Residue changes in a nanobody against the YtzH-like protein from Virgibacillus

Target, YtzH-like protein: MLTVNDQLTVLHDILTEQSEECCGDINEYKQIKRIIQTLMANESITDEELLSLLPEIYNYGIQGEQAQNLEEHVTTNKGNIETWTSHIIQSNLE
Starting nanobody: EVQLVESGGGVVQPGGSLRLSCVASRIISNIIIMAWYRQTPGNQRDWLATIFDDGSTNYADSVKGRFTVSRDNAKNTVYLQMNSLRPEDTALYYCRDEMRKYWGQGTLVTVSS

Structures and binding changes here are all computed; no experiment has checked whether any change truly helps or hurts.

Step 1 is the mutation M99I, made on the starting nanobody (numbering simply runs along each chain). M99 is in the binder's CDR3 and rests against P55 and N59, both on a target helix. For the M99I variant, the strength of binding is predicted to grow, by a clear margin, so I99 joins the baseline. The new side chain keeps P55 but no longer reaches N59. One plausible reason is that isoleucine stays greasy against the proline while being less floppy than methionine.

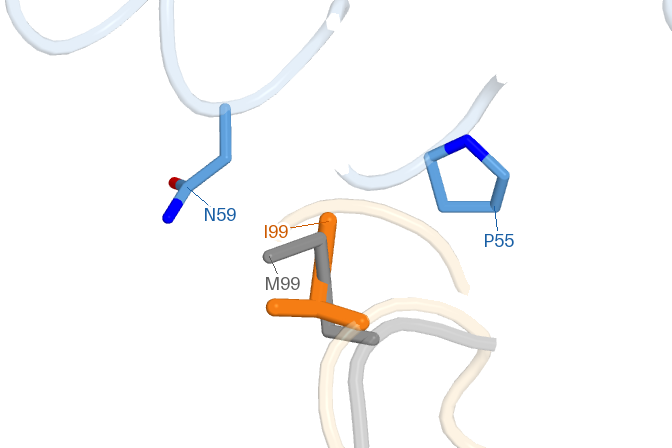
Close-up of M99I with target residues P55 and N59; the old side chain is gray, the new one orange and the target's residues blue. Throughout, dashed lines are the polar contacts of just the one model drawn; the text follows the consensus of the predictions, so the two can differ.

Step 2 combines F52Y/E98L/I99T. In the baseline, F52 in CDR2 lies against target Q37, M40 and Y58, E98 in CDR3 only grazes M40 and P55, and I99 sits on P55. It is F52Y/E98L/I99T that is being evaluated, and the resulting binder is predicted to be a far looser binder of the target than the baseline, which stays as it was. The model can't settle on where this variant sits, so there are no new contacts to read. With three mutations at once, the blame can't be assigned from this step.

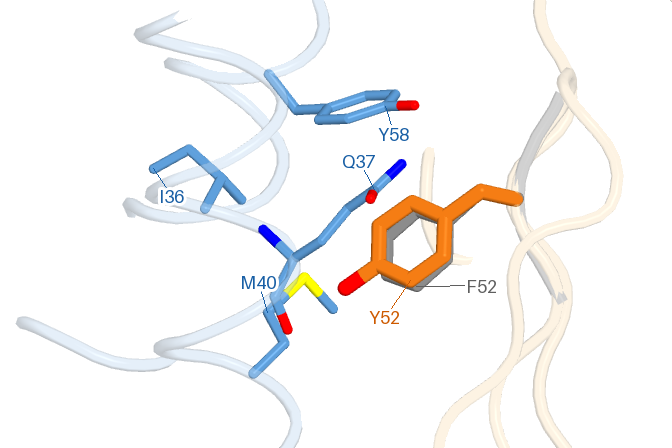
Close-up of F52Y, with the variant laid onto the earlier design's pose, near target residues I36, Q37, M40 and Y58.

Step 3 is F52Y by itself. The residue being replaced is the same CDR2 phenylalanine, touching Q37, M40 and Y58 of the target. The interaction made by the F52Y variant is predicted to lose a great deal of strength against the baseline, which is kept. Again the binder has no reliable placement. The two side chains differ by one hydroxyl, so the likely problem is added polarity at a spot that is largely greasy and aromatic. This single mutation is enough to give a large predicted loss without the other two from step 2.

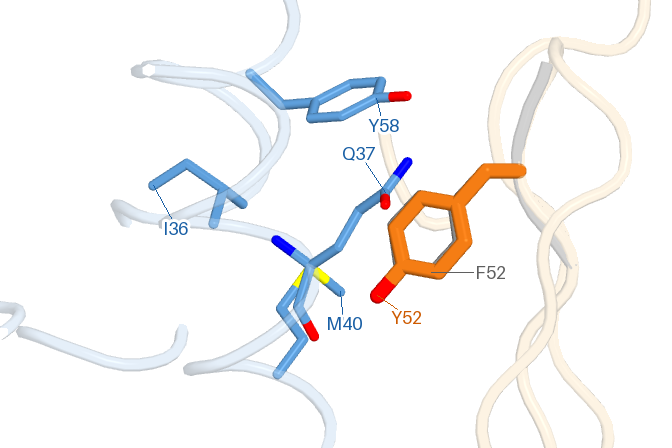
Close-up of F52Y alone, laid onto the earlier design's pose, with target residues I36, Q37, M40 and Y58.

Step 4 is I32Y/D53L. I32 in CDR1 lies against target Y58 and I62. D53 in CDR2 makes a salt bridge with target K33 and a hydrogen bond to Y58. With I32Y/D53L, the hold of the binder on the target is predicted to loosen severely, and the baseline doesn't move. No dependable pose comes out. Leucine can't replace the aspartate's charge or its hydrogen bond, which may well contribute, but the tyrosine at 32 could matter too.

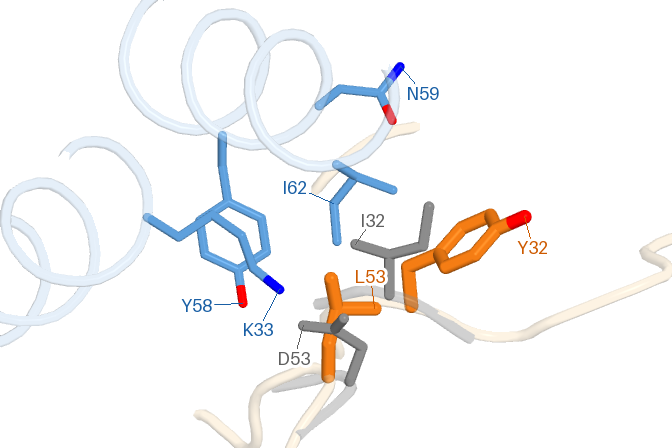
Close-up of D53L and I32Y, laid onto the earlier design's pose, with target residues K33, Y58, N59 and I62.

Step 5 is K101Y. K101 is in CDR3, and its side chain hydrogen-bonds to the backbone of target S52. The predicted effect of K101Y on binding is strongly unfavorable, so K101 stays in the baseline. Oddly, Y101 is modelled making that same hydrogen bond to the S52 backbone. The listed contacts therefore don't explain the drop.

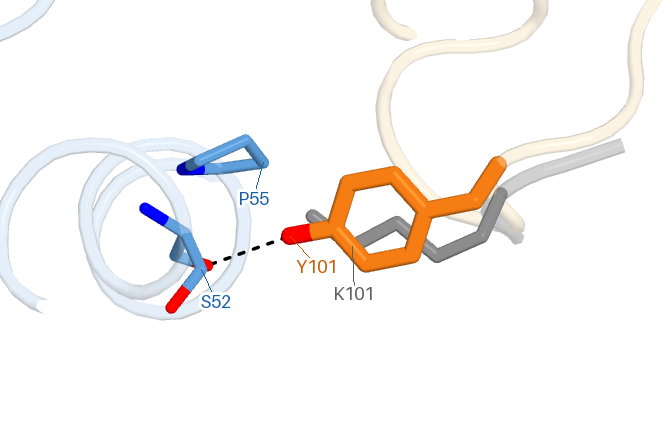
Close-up of K101Y with target residues S52 and P55.

Step 6 is I32F/D53F/N58Q. I32 and D53 have the contacts described in step 4. N58, also in CDR2, uses its side chain to hydrogen-bond to the backbone of target Q37 and rests on A41 in a target loop. For the I32F/D53F/N58Q variant, the strength of binding is predicted to shrink drastically, and the baseline is unchanged. The binder's position is too uncertain to list contacts. Losing the negative charge opposite K33 is a reasonable suspect, though nothing here separates the three mutations.

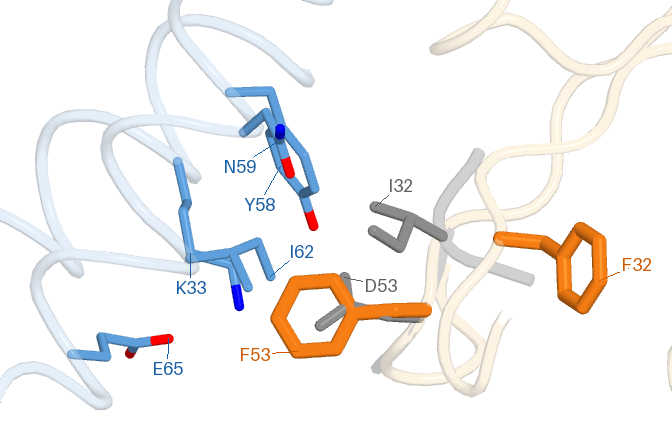
Close-up of D53F and I32F, laid onto the earlier design's pose, with target residues K33, Y58, N59, I62 and E65.

Step 7 is I99G/K101Y. In the baseline I99 sits on target P55, and K101 bonds to the S52 backbone. It is I99G/K101Y that is being evaluated, and the result is predicted to be a much looser binder than the baseline, which carries on. Y101 keeps the hydrogen bond and also rests against S52, while G99 is left just grazing P55. Glycine has no side chain to cover the proline, but K101Y alone already looks this bad, so the glycine's share is unknown.

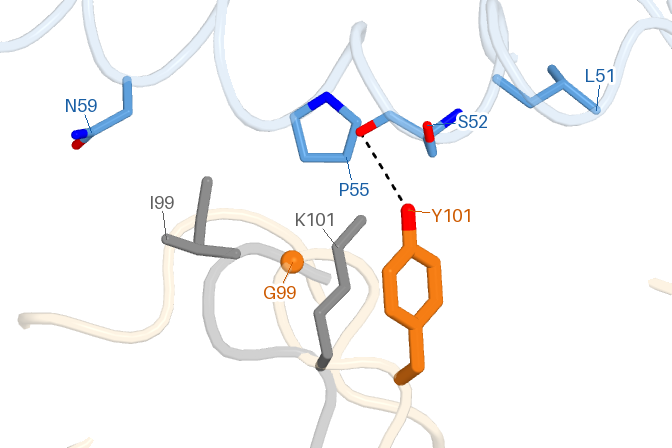
Close-up of K101Y and I99G with target residues L51, S52, P55 and N59.

Step 8 is F52L, a mutation of the CDR2 residue that covers target Q37, M40 and Y58. The F52L interaction is predicted to be far weaker than the baseline's, so F52 remains. No trustworthy pose is found. Leucine is greasy but smaller and not aromatic, which suggests that hydrophobicity alone isn't enough at position 52.

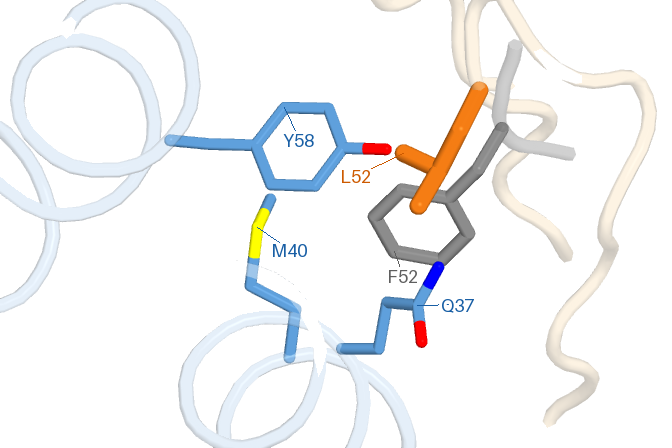
Close-up of F52L with target residues Q37, M40 and Y58.

Step 9 is F52L/D53N/E98P. F52 has the contacts just given, D53 pairs with target K33 and hydrogen-bonds to Y58, and E98 just brushes M40 and P55. With F52L/D53N/E98P, the hold on the target is predicted to loosen by a large amount, and the baseline stands. The pose is once more unresolved. Since F52L alone gives a large predicted loss, this step says little about asparagine at 53 or proline at 98.

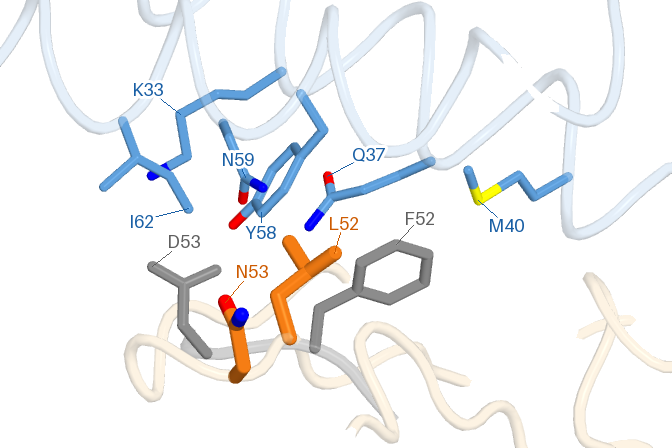
Close-up of F52L and D53N with target residues K33, Q37, M40, Y58, N59 and I62.

Step 10 is D53F/K101R. D53 provides the salt bridge to target K33 and the hydrogen bond to Y58, and K101 provides the hydrogen bond to the S52 backbone. The predicted effect on binding is heavily unfavorable, and neither mutation is kept. The model gives no firm placement. Arginine preserves the positive charge at 101 whereas phenylalanine removes the negative one at 53, so the loss at 53 is the easier one to rationalize, but the pair isn't separated.

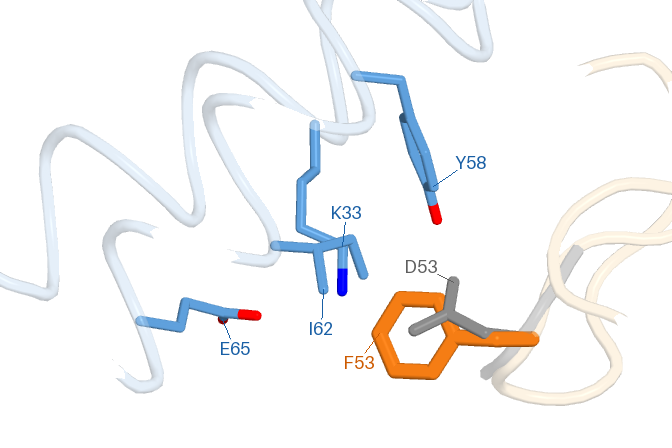
Close-up of D53F, laid onto the earlier design's pose, with target residues K33, Y58, I62 and E65.

Step 11 is F52W/E98L. F52 covers target Q37, M40 and Y58, and E98 grazes M40 and P55. For the F52W/E98L variant, the strength of binding is predicted to grow, again clearly, and both mutations enter the baseline. W52 now touches I36 as well as Q37, M40 and Y58, and L98 rests on P55. Elsewhere, the binder's W47 picks up N42 and K101 gains a salt bridge with E56, while I33 loses M40, D53 loses its salt bridge with K33, and N58 loses its bond to the Q37 backbone. A larger aromatic and a greasy side chain in place of a charged one both suit these surfaces, though this step can't divide the credit.

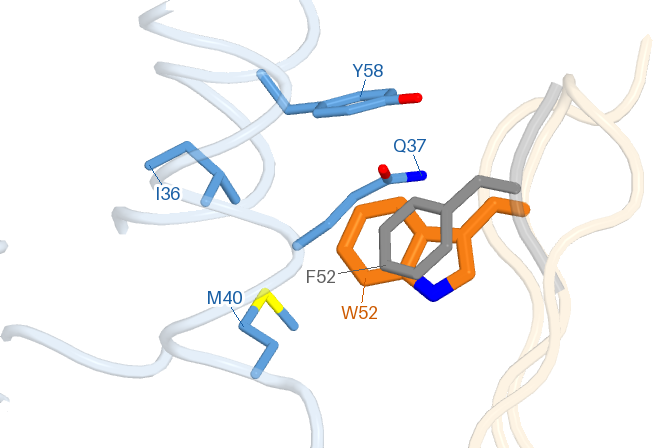
Close-up of F52W with target residues I36, Q37, M40 and Y58.

Step 12 is K101S. In the new baseline, K101 hydrogen-bonds to the backbone of target S52, rests against that residue and forms the salt bridge with E56. It is K101S that is being evaluated, and the binder is predicted to be much looser than the baseline, so the lysine stays. No clear pose emerges. Serine is short and uncharged, so it can't make the salt bridge, which probably accounts for some of the loss.

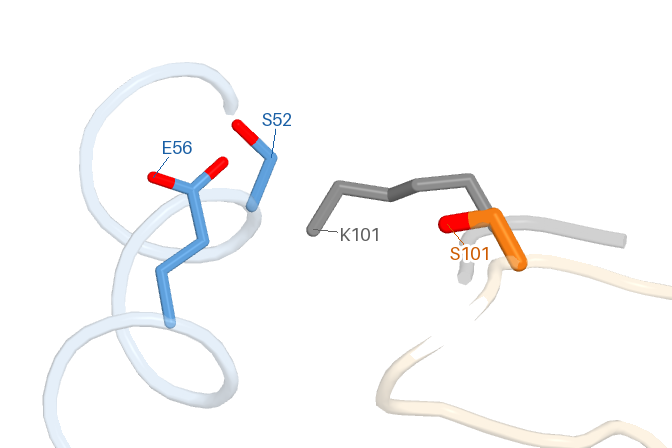
Close-up of K101S with target residues S52 and E56.

Step 13 is W52D/N58W/L98W. W52 covers target I36, Q37, M40 and Y58, N58 rests on A41, and L98 rests on P55. The interaction made by this variant is predicted to lose most of its edge and fall far behind the baseline, which is retained. The binder can't be placed with any certainty. A charged aspartate is a poor match for the greasy surface under W52, but the two added tryptophans may also contribute.

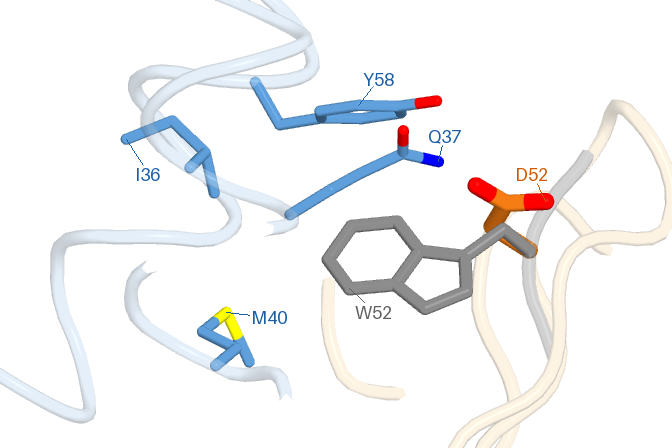
Close-up of W52D, laid onto the earlier design's pose, with target residues I36, Q37, M40 and Y58.

Step 14 is W52M, replacing the tryptophan that lies across target I36, Q37, M40 and Y58. With W52M, the hold on the target is predicted to loosen greatly, and W52 stays. This time there is a pose to read: M52 still touches Q37, M40 and Y58 but not I36. I33 regains M40, W47 loses N42, and the binder's D61 ends up near target E43, which has the same charge. Methionine is greasy but not aromatic, so the lost ring is the likeliest reason.

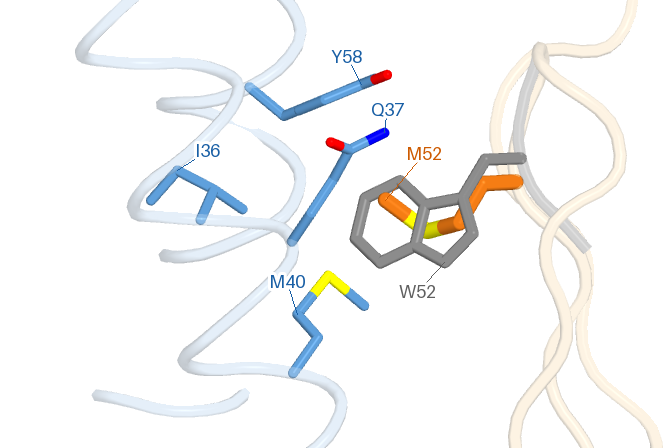
Close-up of W52M with target residues I36, Q37, M40 and Y58.

Step 15 is W52Y/D53E/I99F. W52 has the contacts above, D53 hydrogen-bonds to target Y58 and rests on it, and I99 now touches both P55 and N59. The predicted effect on binding is very unfavorable, and the baseline is unchanged. The binder shifts to a different pose. Y52 sits on R34 and Q37; E53 forms a salt bridge with K33, a hydrogen bond to Y58 and another to Q37 through its own backbone; F99 reaches M40, P55 and Y58. So extra polar contacts don't rescue it, perhaps because the aromatic cover over I36, M40 and Y58 is gone from position 52.

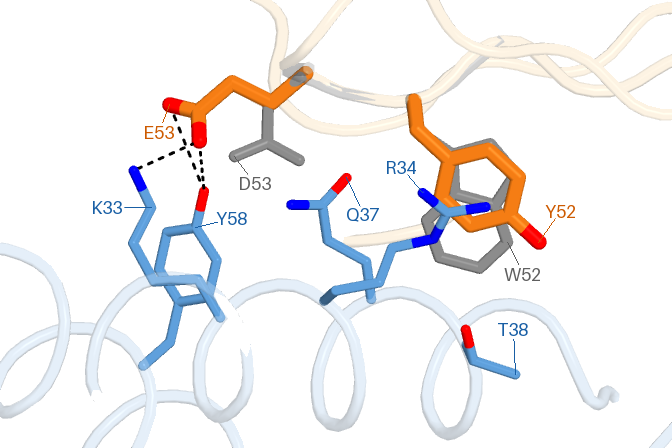
Close-up of W52Y and D53E, with the old binder laid onto the new pose, near target residues K33, R34, Q37, T38 and Y58.

Step 16 is L98E, at the CDR3 leucine that rests on target P55. For the L98E variant, the strength of binding is predicted to shrink sharply, so L98 stays. The model finds no reliable pose. A charged side chain is a worse partner for a proline than a greasy one, which fits. It also indicates that L98 matters alongside W52.

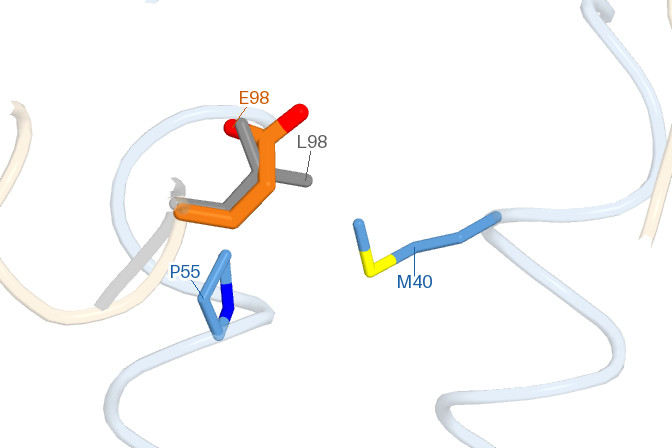
Close-up of L98E with target residues M40 and P55.

Step 17 is G55D/S56I/I99V. G55 and S56 are in CDR2; the first has no steady contact with the target and the second only skims Q37. I99 rests on P55 and N59. It is G55D/S56I/I99V that is being evaluated, and the result is predicted to be a clearly tighter binder than the baseline, so all three are adopted. The contacts hardly change: V99 still touches P55 and N59, I56 still skims Q37, and D55 touches nothing consistently. They don't explain the gain, and no single mutation can claim it.

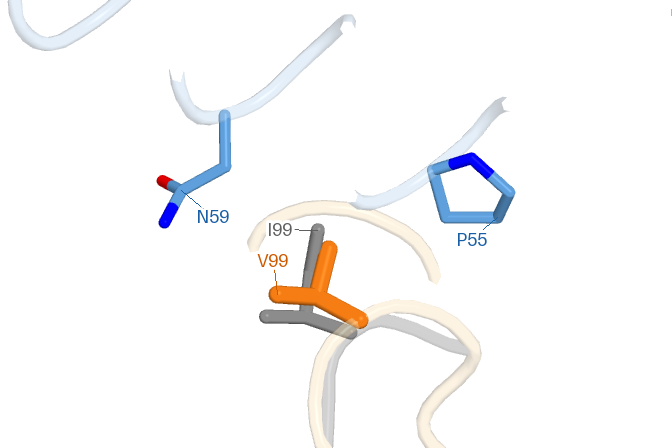
Close-up of I99V with target residues P55 and N59.

The design from step 17 is the overall best, and it is predicted to bind far more tightly than the starting nanobody.

Final nanobody: EVQLVESGGGVVQPGGSLRLSCVASRIISNIIIMAWYRQTPGNQRDWLATIWDDDITNYADSVKGRFTVSRDNAKNTVYLQMNSLRPEDTALYYCRDLVRKYWGQGTLVTVSS

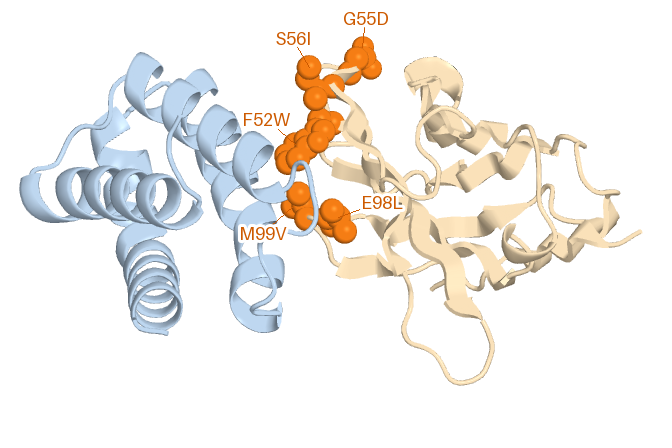
The whole final complex, with the target pale blue, the binder pale orange and the side chains that differ from the start shown as orange spheres.

So what does this target want from a binder? The predictions most clearly favor a large, non-hydroxylated aromatic at 52, over target I36, Q37, M40 and Y58. Phenylalanine serves, and tryptophan is in the better designs. Tyrosine and leucine fail alone in place of phenylalanine, as does methionine in place of tryptophan; aspartate fails too, but only in company.

At 101, keep the lysine, which can reach target S52 and E56. Tyrosine and serine each do badly alone, while arginine is only seen beside D53F. At 98, a greasy leucine against P55 is favored once W52 is present, and going back to glutamate is costly. At 99, a mid-sized greasy side chain facing P55 and N59 looks best: isoleucine beats methionine, and valine appears in the best design, though its own effect isn't isolated. Threonine, glycine and phenylalanine there are only seen in losing combinations.

Aspartate at 53 is worth keeping for its hydrogen bond to Y58, with some doubt, because every replacement comes with other mutations. Its salt bridge to K33 looks dispensable, since the design improves without it. I32 and N58 are similar: their replacements all fail, but never alone. The gain that arrives with D55 and I56 is real only as a prediction for the trio with V99. Above all, the predictions advise against polar or non-aromatic side chains at 52, a charge at 98 beside W52, and giving up the lysine at 101.